# Nanobody designs against a Prevotella sortase

The target is a sortase from Prevotella, possibly a single domain of it: MTLYHSSRVVVDKPDILHSRESLDFGKGFYLTRLRSQADKYAERFIRLYNSAVLNIYHFDENLEGFTSHVFEKYDGDWIDYIVACRRLQGHTLYDIIEGGIADDKVYNTVDLYMQGIYTKEQALDMLIYKKPNNQICITSQELLDRNLHYVKSIIL

The starting nanobody, numbered sequentially along its chain, is: QVQLQESGGGLVQPGGSLRLSCAASGRTLSDYSASWFRQAPGKEREFVAVAAKEDGYTFYADSVQGRFTVSRDDAKNTVYLQMNSLKPEDTAVYYCAILEQVSRENGKRYWGQGTQVTVSS

The two are predicted to dock like this:
């Protein structure tokens, strides 16, 4: 399948070691299935940095030998995983994860839960009607090297 | 030295159309991504559209998607912006620009002088 990564630079050799920590699913290389989502990120890069790069990959979906998980919604399993990732506890249960990332409202809800202001049930009730803004996070360099193939970049 | 010269601006009524042109000299446009930005009075310059050099890729700001069309004629060394269904909020100075990559992480954008577009009843 085709995956997209918007950035400031051409990323022809994705690298876990130089990715950000403490993102939604922890340290990893983040991609989207949706051209429209990548375009929105690219517009933000143009505003902030006066340029953007749309990186395009082919992803081999044969995950033999790797662990994977899909969070279909903002639920109890999702929030437990996000909290573990924010605490930087070396949380690497899966080589590849797909699920909702936090916008400002989702981020605030999780933060209030972590502070003990919301119970878990109260936090989940605040998220029940949110449609997830999904991304794919690859946390394994081996999986990146084997399954994610650079196709091209478009300079904006 | 690159020189970019915009033309085609003017006064138009809401719902009208304009076509902007940007003629380049000193550089070959086929080597660059060419883009349009605009700046309304008292506002920061904002992105409008890009015609990338790769694969005929085009990309638009949400505010103009479906109403504006960017295109290029590399044989004429010119980039165009077709503006349809114009609204008062489209009133701005429109700038043509190209992006020269200096390194993998750095680029330099070259700007035209701008052309005024005014959408008013």
């Amino acid at each position: 399948m085709t995956l997209y990564h918007s950035s400031r630079v051409v990323v022809d050799k994705p690298d876990i070691l130089h990715s950000r920590e403490s993102l939604d699913f922890g340290k990893g290389f983040y991609l989207t299935r949706l051209r429209s989502q990548a375009d929105k990120y690219a517009e933000r890069f143009i505003r902030l940095y006066n340029s953007a790069v749309l990186n395009i990959y082919h992803f081999d979906e044969n995950l033999e030998g790797f662990t994977s998980h899909v969070f279909e919604k903002y639920d109890g399993d999702w929030i437990d995983y996000i909290v573990a990732c924010r605490r930087l506890q070396g949380h690497t249960l899966y080589d590849i994860i797909e699920g909702g990332i936090a916008d400002d409202k989702v981020y605030n809800t999780v933060d209030l839960y972590m502070q003990g202001i919301y119970t878990k049930e109260q936090a989940l009730d605040m998220l029940i009607y949110k449609k997830p803004n999904n991304q794919i996070c690859i946390t394994s360099q081996e999986l990146l090297d084997r399954n994610l193939h650079y196709v091209k970049s478009i300079i904006l | 030295q690159v020189q970019l010269q915009e033309s085609g601006g003017g006064l138009v009524q809401p719902g009208g159309s304009l076509r902007l042109s940007c003629a380049a000299s000193g550089r070959t446009l086929s080597d660059y991504s060419a883009s349009w930005f605009r700046q309304a009075p008292g506002k920061e310059r904002e992105f409008v559209a890009v015609a990338a050099k790769e694969d005929g890729y085009t990309f638009y700001a949400d505010s103009v998607q479906g109403r504006f069309t960017v295109s290029r004629d590399d044989a004429k060394n010119t980039v165009y912006l077709q503006m349809n269904s114009l609204k008062p909020e489209d009133t701005a100075v429109y700038y043509c620009a190209i992006l020269e990559q200096v390194s993998r992480e750095n680029g330099k954008r070259y700007w035209g002088q701008g052309t005024q577009v005014t959408v008013s009843s």

All structures and outcomes here come from computation, so they are plausible predictions that no experiment has checked.

## Design 1: Y57E

The binder's Tyr57, in CDR2, rests against the target's Arg35, Leu54, Ile154 and Leu156 and hydrogen-bonds to Asp39. What happens when it becomes glutamate?

Result: Predicted binding is reduced, and the model cannot place the nanobody reliably. Glutamate might pair with Arg35, but it would also put a negative charge near Asp39 and three hydrophobic side chains. Losing the broad aromatic ring probably matters too. The starting design stays.

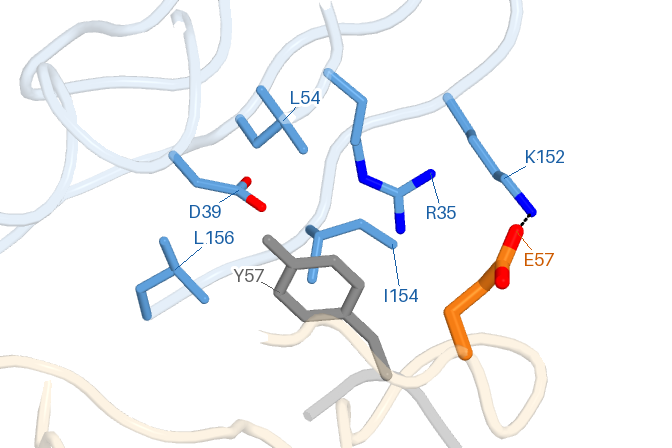
Y57E with the target's Arg35, Asp39, Leu54, Lys152, Ile154 and Leu156, showing the old side chain in gray, the new one in orange and target residues in blue. Only one of the repeated predictions is pictured each time, with dashes for its possible hydrogen bonds; a bond that most other predictions lack is treated as absent in the text.

## Design 2: E105L

In CDR3, the binder's Glu105 lies against the target's Val9. How does leucine fare beside this hydrophobic neighbor?

Result: The swap reduces predicted binding and leaves no trustworthy arrangement of the complex. Leucine looks like a natural partner for valine, so the one known contact does not explain the loss. Glu105 is kept.

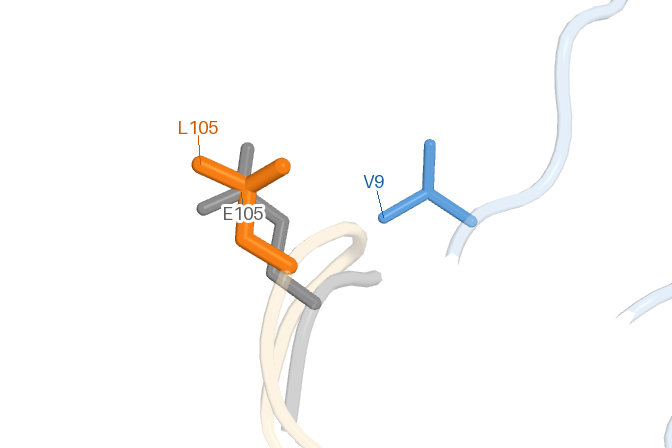
E105L beside the target's Val9.

## Design 3: Y57G

The binder's Tyr57 reaches from the target's helix (Arg35, Asp39) to its strands (Leu54, Ile154, Leu156). What follows if glycine removes the side chain altogether?

Result: Predicted binding is reduced, with the docking left uncertain. Glycine brings no charge, so an unwelcome charge cannot be the only way to lose here. The likelier common cause with Y57E is the missing ring and its hydroxyl group. Tyrosine stays.

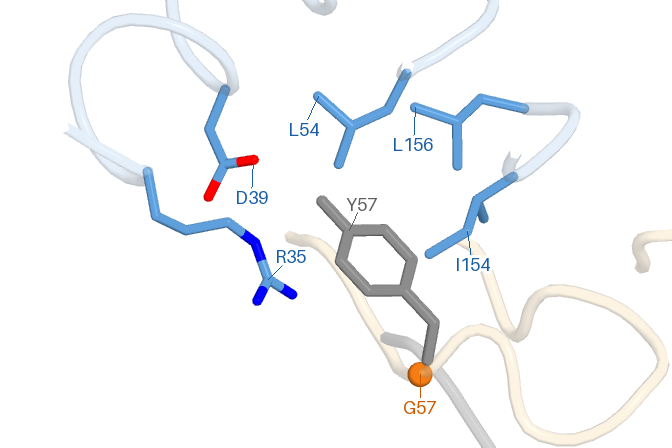
Y57G, laid onto the earlier design's pose, with the target's Arg35, Asp39, Leu54, Ile154 and Leu156.

## Design 4: D55Q

The binder's Asp55, in CDR2, touches the target's Lys152 and forms a salt bridge with it. What is the effect of glutamine, which is polar but neutral?

Result: Here predicted binding is reduced, and the model settles on no dependable complex. Glutamine can hydrogen-bond but cannot balance lysine's positive charge, which suggests that the ion pair helps hold CDR2 in place. The starting design remains the best design so far.

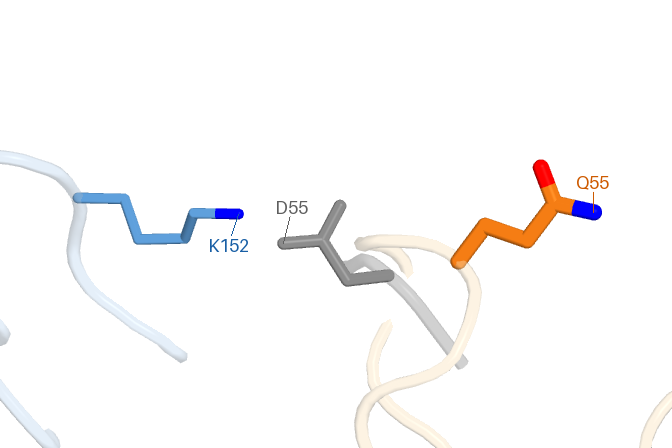
D55Q beside the target's Lys152.

## Design 5: N106P

The binder's Asn106, in CDR3, has no lasting contact with the target. What does proline do in its place?

Result: Predicted binding is improved. Pro106 now leans on the target's Val9, while the binder's Glu105 loses its contact with that residue. Elsewhere, the binder's Glu54 gains contact with the target's Ile155, and the binder's Leu99 with Leu156.

Proline offers a small nonpolar surface and restricts the backbone, so it may both cover the valine and steady CDR3. N106P is carried forward.

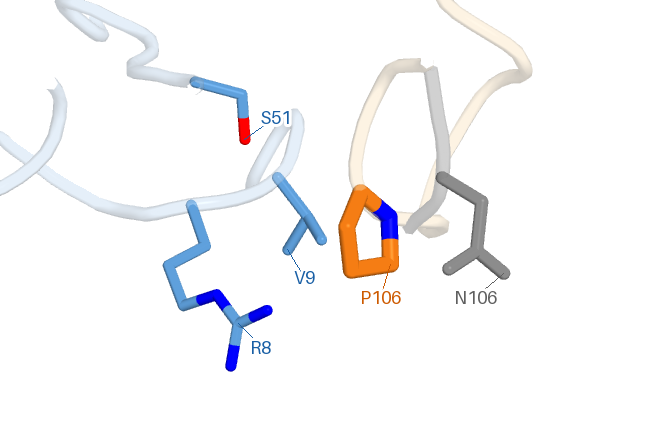
N106P with the target's Arg8, Val9 and Ser51.

## Design 6: P106T

In the best design so far, the binder's Pro106 sits against the target's Val9. How does threonine, similar in size and bearing a methyl group, compare?

Result: Predicted binding is sharply reduced, and the nanobody's position becomes unclear. Like the original asparagine, threonine is polar and lacks a ring that ties back to the backbone. That both fare worse suggests that proline's rigidity or its nonpolar ring matters more than size. Pro106 is retained.

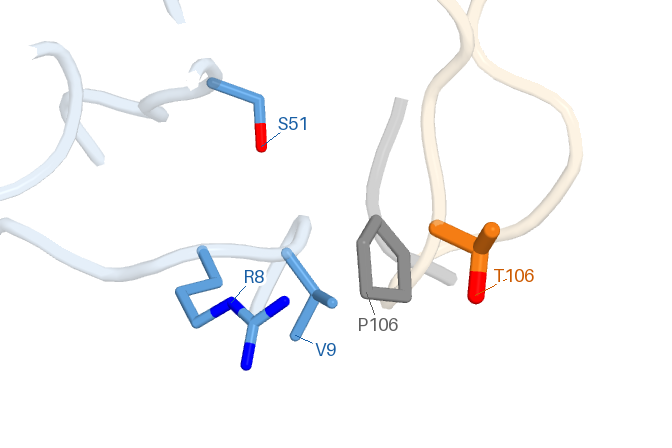
P106T, laid onto the earlier design's pose, with the target's Arg8, Val9 and Ser51.

## Design 7: Y57P

The binder's Tyr57 still touches the target's Arg35, Leu54, Ile154 and Leu156 and hydrogen-bonds to Asp39. What does proline bring to this position?

Result: Predicted binding is greatly reduced, with no convincing placement on the target. Proline is too short to span these residues, cannot donate the hydrogen bond and may distort CDR2. Glutamate, glycine and proline all lack tyrosine's long, flat side chain, which is the simplest explanation for their shared outcome. The swap is dropped.

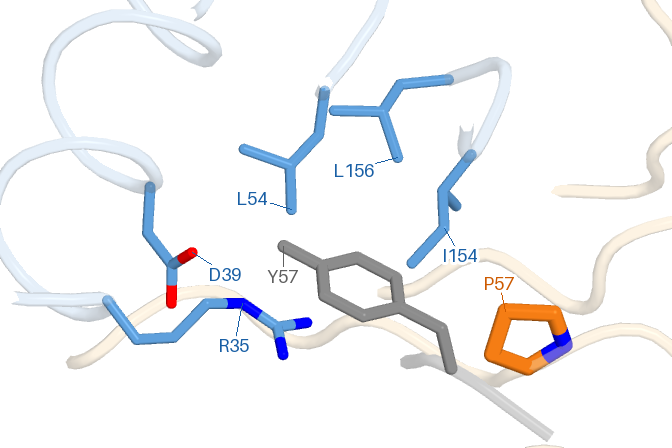
Y57P with the target's Arg35, Asp39, Leu54, Ile154 and Leu156.

## Design 8: R104W

The binder's Arg104, in CDR3, forms a salt bridge with Asp12 in a target loop. How does tryptophan's large aromatic surface compare?

Result: The swap leaves predicted binding much reduced and the complex poorly defined. Tryptophan cannot pair its charge with Asp12, being neutral, and its rigid rings may fit badly where a flexible chain did. Either effect could contribute. Arg104 stays.

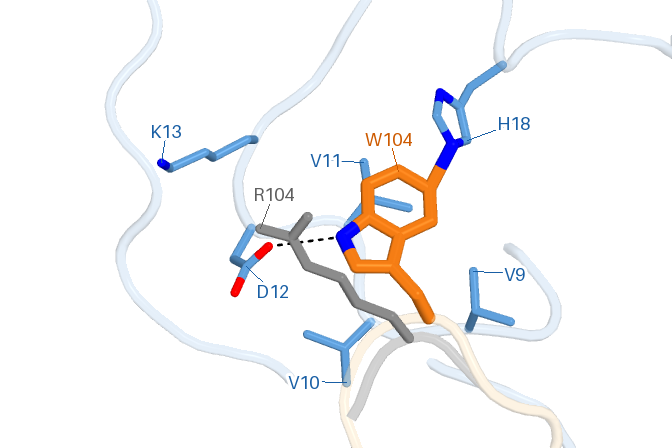
R104W with the target's Val9, Val10, Val11, Asp12, Lys13 and His18.

## Design 9: L99Y

The binder's Leu99, near the start of CDR3, contacts the target's Ser51, Ile155 and Leu156. What happens with the larger tyrosine?

Result: Predicted binding is strongly reduced in this design, and the model finds no reliable way to dock it. The extra bulk may be awkward in this particular setting, but without a dependable structure there is no evidence that tyrosine cannot fit. Leu99 is kept.

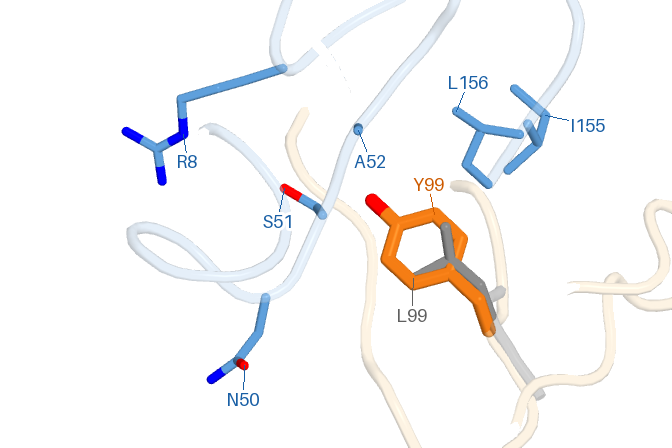
L99Y with the target's Arg8, Asn50, Ser51, Ala52, Ile155 and Leu156.

## Design 10: F59L

The binder's Phe59, in CDR2, lies against Asp39 and Glu43 on the target's helix. What changes with the smaller leucine?

Result: Predicted binding is improved. Leu59 keeps both contacts and adds the target's Ala42. A branched aliphatic side chain probably nestles against the helix more easily than a flat ring, reaching the small alanine between the acidic residues. The best design so far now carries F59L + N106P.

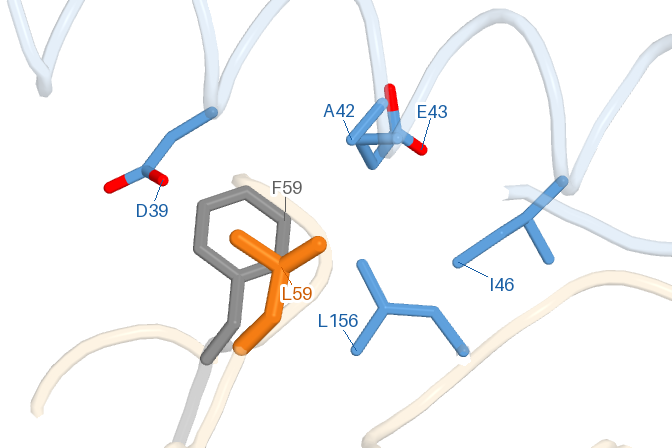
F59L with the target's Asp39, Ala42, Glu43, Ile46 and Leu156.

## Design 11: K108I

The binder's Lys108, in CDR3, makes no consistent contact with the target. What is the effect of trading its charge for hydrophobic isoleucine?

Result: Predicted binding is essentially unchanged. Ile108 also stays clear of the target, so neither side chain seems to have a partner there. The swap is not carried forward.

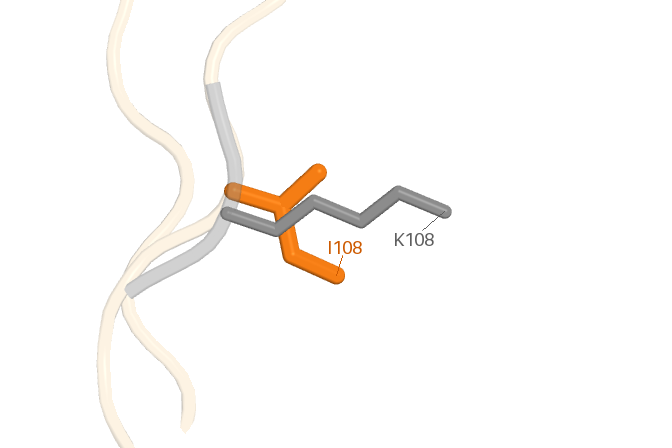
K108I, with no target residue close enough to be drawn.

## Design 12: L99Y

The binder's Leu99 still contacts the target's Ser51, Ile155 and Leu156. How does tyrosine fare in a design that now includes F59L?

Result: This time predicted binding is about the same. Tyr99 touches the same three target residues, and the binder's Ser33 gains contact with Leu156.

Tyrosine can therefore fit, though it brings no clear benefit. Only position 59 differs from design 9, so Leu59 may make the complex more tolerant, but the contacts do not show how. A swap's effect can depend on the rest of the sequence. Leu99 stays.

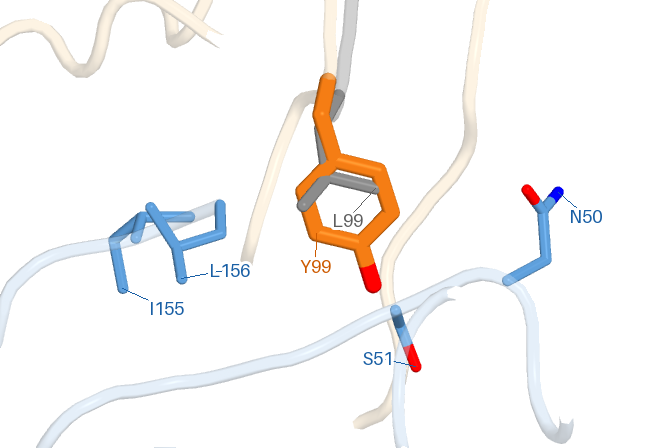
L99Y with the target's Asn50, Ser51, Ile155 and Leu156.

## Design 13: S33T

The binder's Ser33, in CDR1, hydrogen-bonds to the backbone of the target's Ile155. What does threonine's extra methyl group do?

Result: The swap improves predicted binding. Thr33 keeps the hydrogen bond and also touches the target's Leu156. The binder's Glu105 gains contact with the target's Val9 and Val10, including a hydrogen bond to the Val10 backbone. In exchange, the binder's Glu54 loses its hydrogen bond to the target's Ile155, Leu99 loses contact with that same residue, and Tyr57 fits less closely against the target's Asp39.

The likely local benefit is added nonpolar contact with the hydroxyl preserved, though the CDR3 shift may also contribute. S33T + F59L + N106P becomes the best design so far.

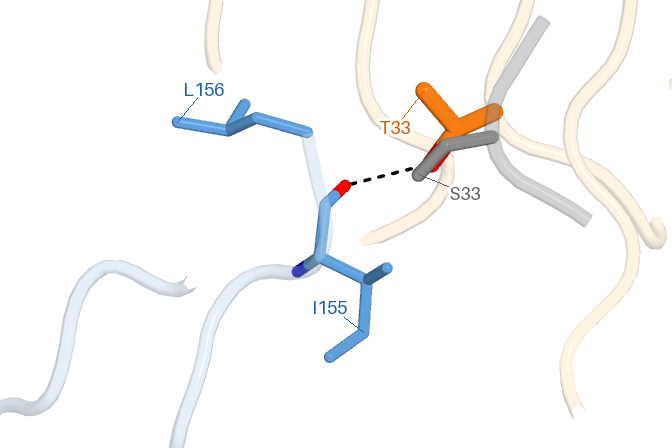
S33T with the target's Ile155 and Leu156.

## Design 14: Y32F

The binder's Tyr32, in CDR1, has no persistent contact with the target. What happens when phenylalanine removes its hydroxyl group?

Result: Predicted binding is reduced. Phe32 does not engage the target either, and the neighboring Thr33 gains contact with the target's Ile155. These contacts do not account for the loss, though the hydroxyl may support the nanobody's own loops. Tyr32 is kept.

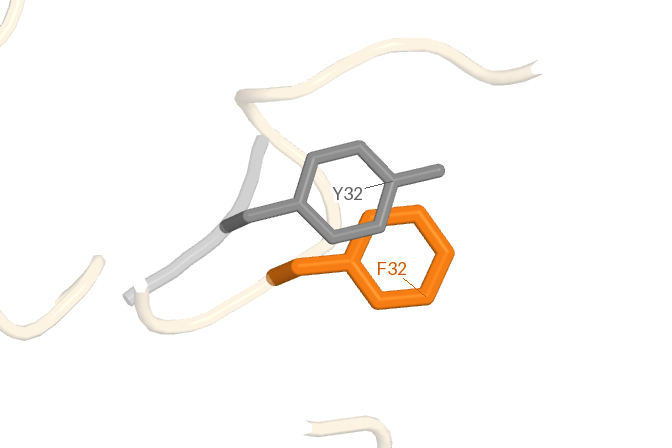
Y32F, with no target residue near enough to be drawn.

## Design 15: G107A

The binder's Gly107 follows Pro106 in CDR3 and has no stable contact with the target. What does alanine change?

Result: With alanine, predicted binding is reduced. Ala107 only grazes the target's Ser51. The binder's Glu105 loses its contacts with the target's Val9 and Val10, including the backbone hydrogen bond. Meanwhile the binder's Leu99 gains contact with the target's Ile155 and Leu156, and the binder's Glu54 regains its hydrogen bond to Ile155.

Glycine permits backbone angles that alanine disfavors, so the swap may bend CDR3 into a less useful shape. Gly107 stays.

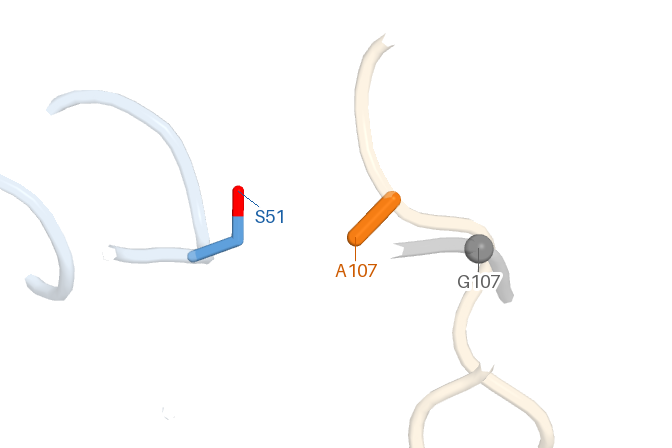
G107A beside the target's Ser51.

## Design 16: K53R

The binder's Lys53, in CDR2, makes no regular contact with the target. How does arginine, with the same charge, compare?

Result: Predicted binding is reduced, although Arg53 also stays off the target. The binder's Glu105 again loses its hold on the target's Val9 and Val10, while Pro106 picks up Val9. The target's Ile155 gains a contact from the binder's Thr33 and a backbone hydrogen bond from Glu54.

Losing the Glu105 contacts accompanies reduced predicted binding here and in design 15, but how arginine would cause that shift is unclear. Lys53 is kept.

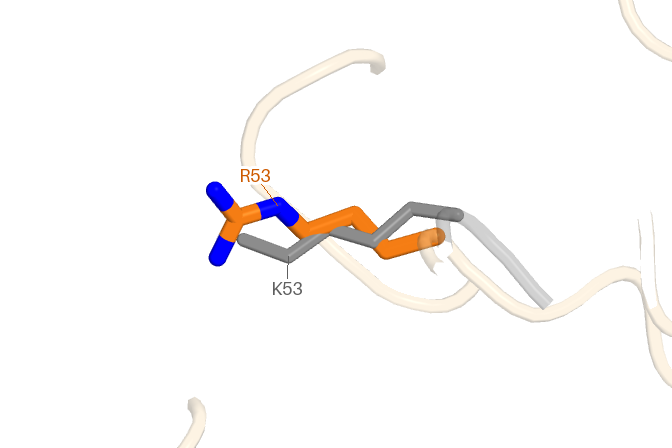
K53R, with no target residue close enough to be shown.

## The best design overall

Design 13, carrying S33T + F59L + N106P, is the best overall. Its predicted binding is greatly improved over the start, and the model is moderately confident of its interface.

Its sequence is: QVQLQESGGGLVQPGGSLRLSCAASGRTLSDYTASWFRQAPGKEREFVAVAAKEDGYTLYADSVQGRFTVSRDDAKNTVYLQMNSLKPEDTAVYYCAILEQVSREPGKRYWGQGTQVTVSS

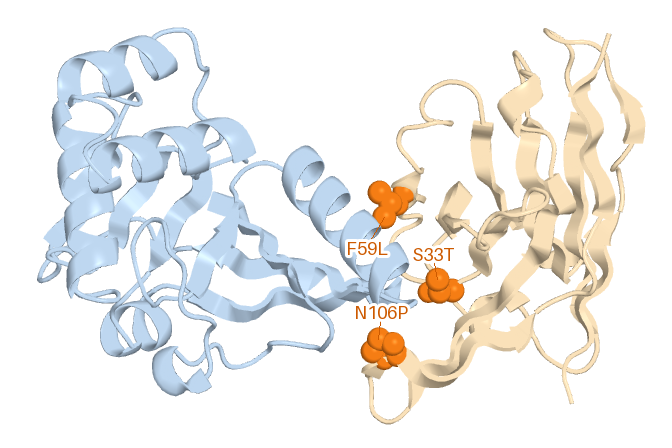
The whole final complex, with the target in pale blue, the binder in pale orange and the side chains that differ from the start as orange spheres.

## What this target wants from a binder

The predictions favor covering the target's hydrophobic strand residues and the adjacent helix. The binder's Tyr57 spans Leu54, Ile154, Leu156 and Arg35 while hydrogen-bonding to Asp39. At binder position 59, leucine suits the helix around Ala42 better than phenylalanine. At binder position 33, threonine both bonds to the Ile155 backbone and touches Leu156. The framework's Phe37 and Phe47 cover the target's Ile46, though neither is varied here.

They also favor two charge pairs: the binder's Asp55 with the target's Lys152, and the binder's Arg104 with the target's Asp12. CDR3 does best with Glu105, which meets the target's Val9 and Val10, followed by rigid Pro106 and flexible Gly107. In the final model, Pro106 rests against the target's Ser51, Val53 and Ile155.

The predictions argue against stripping the ring from binder position 57, neutralizing either charge pair, or making position 105 hydrophobic. Tyrosine at 99 and isoleucine at 108 bring no expected gain. Even conservative swaps away from the target call for caution, since Y32F and K53R both reduce predicted binding.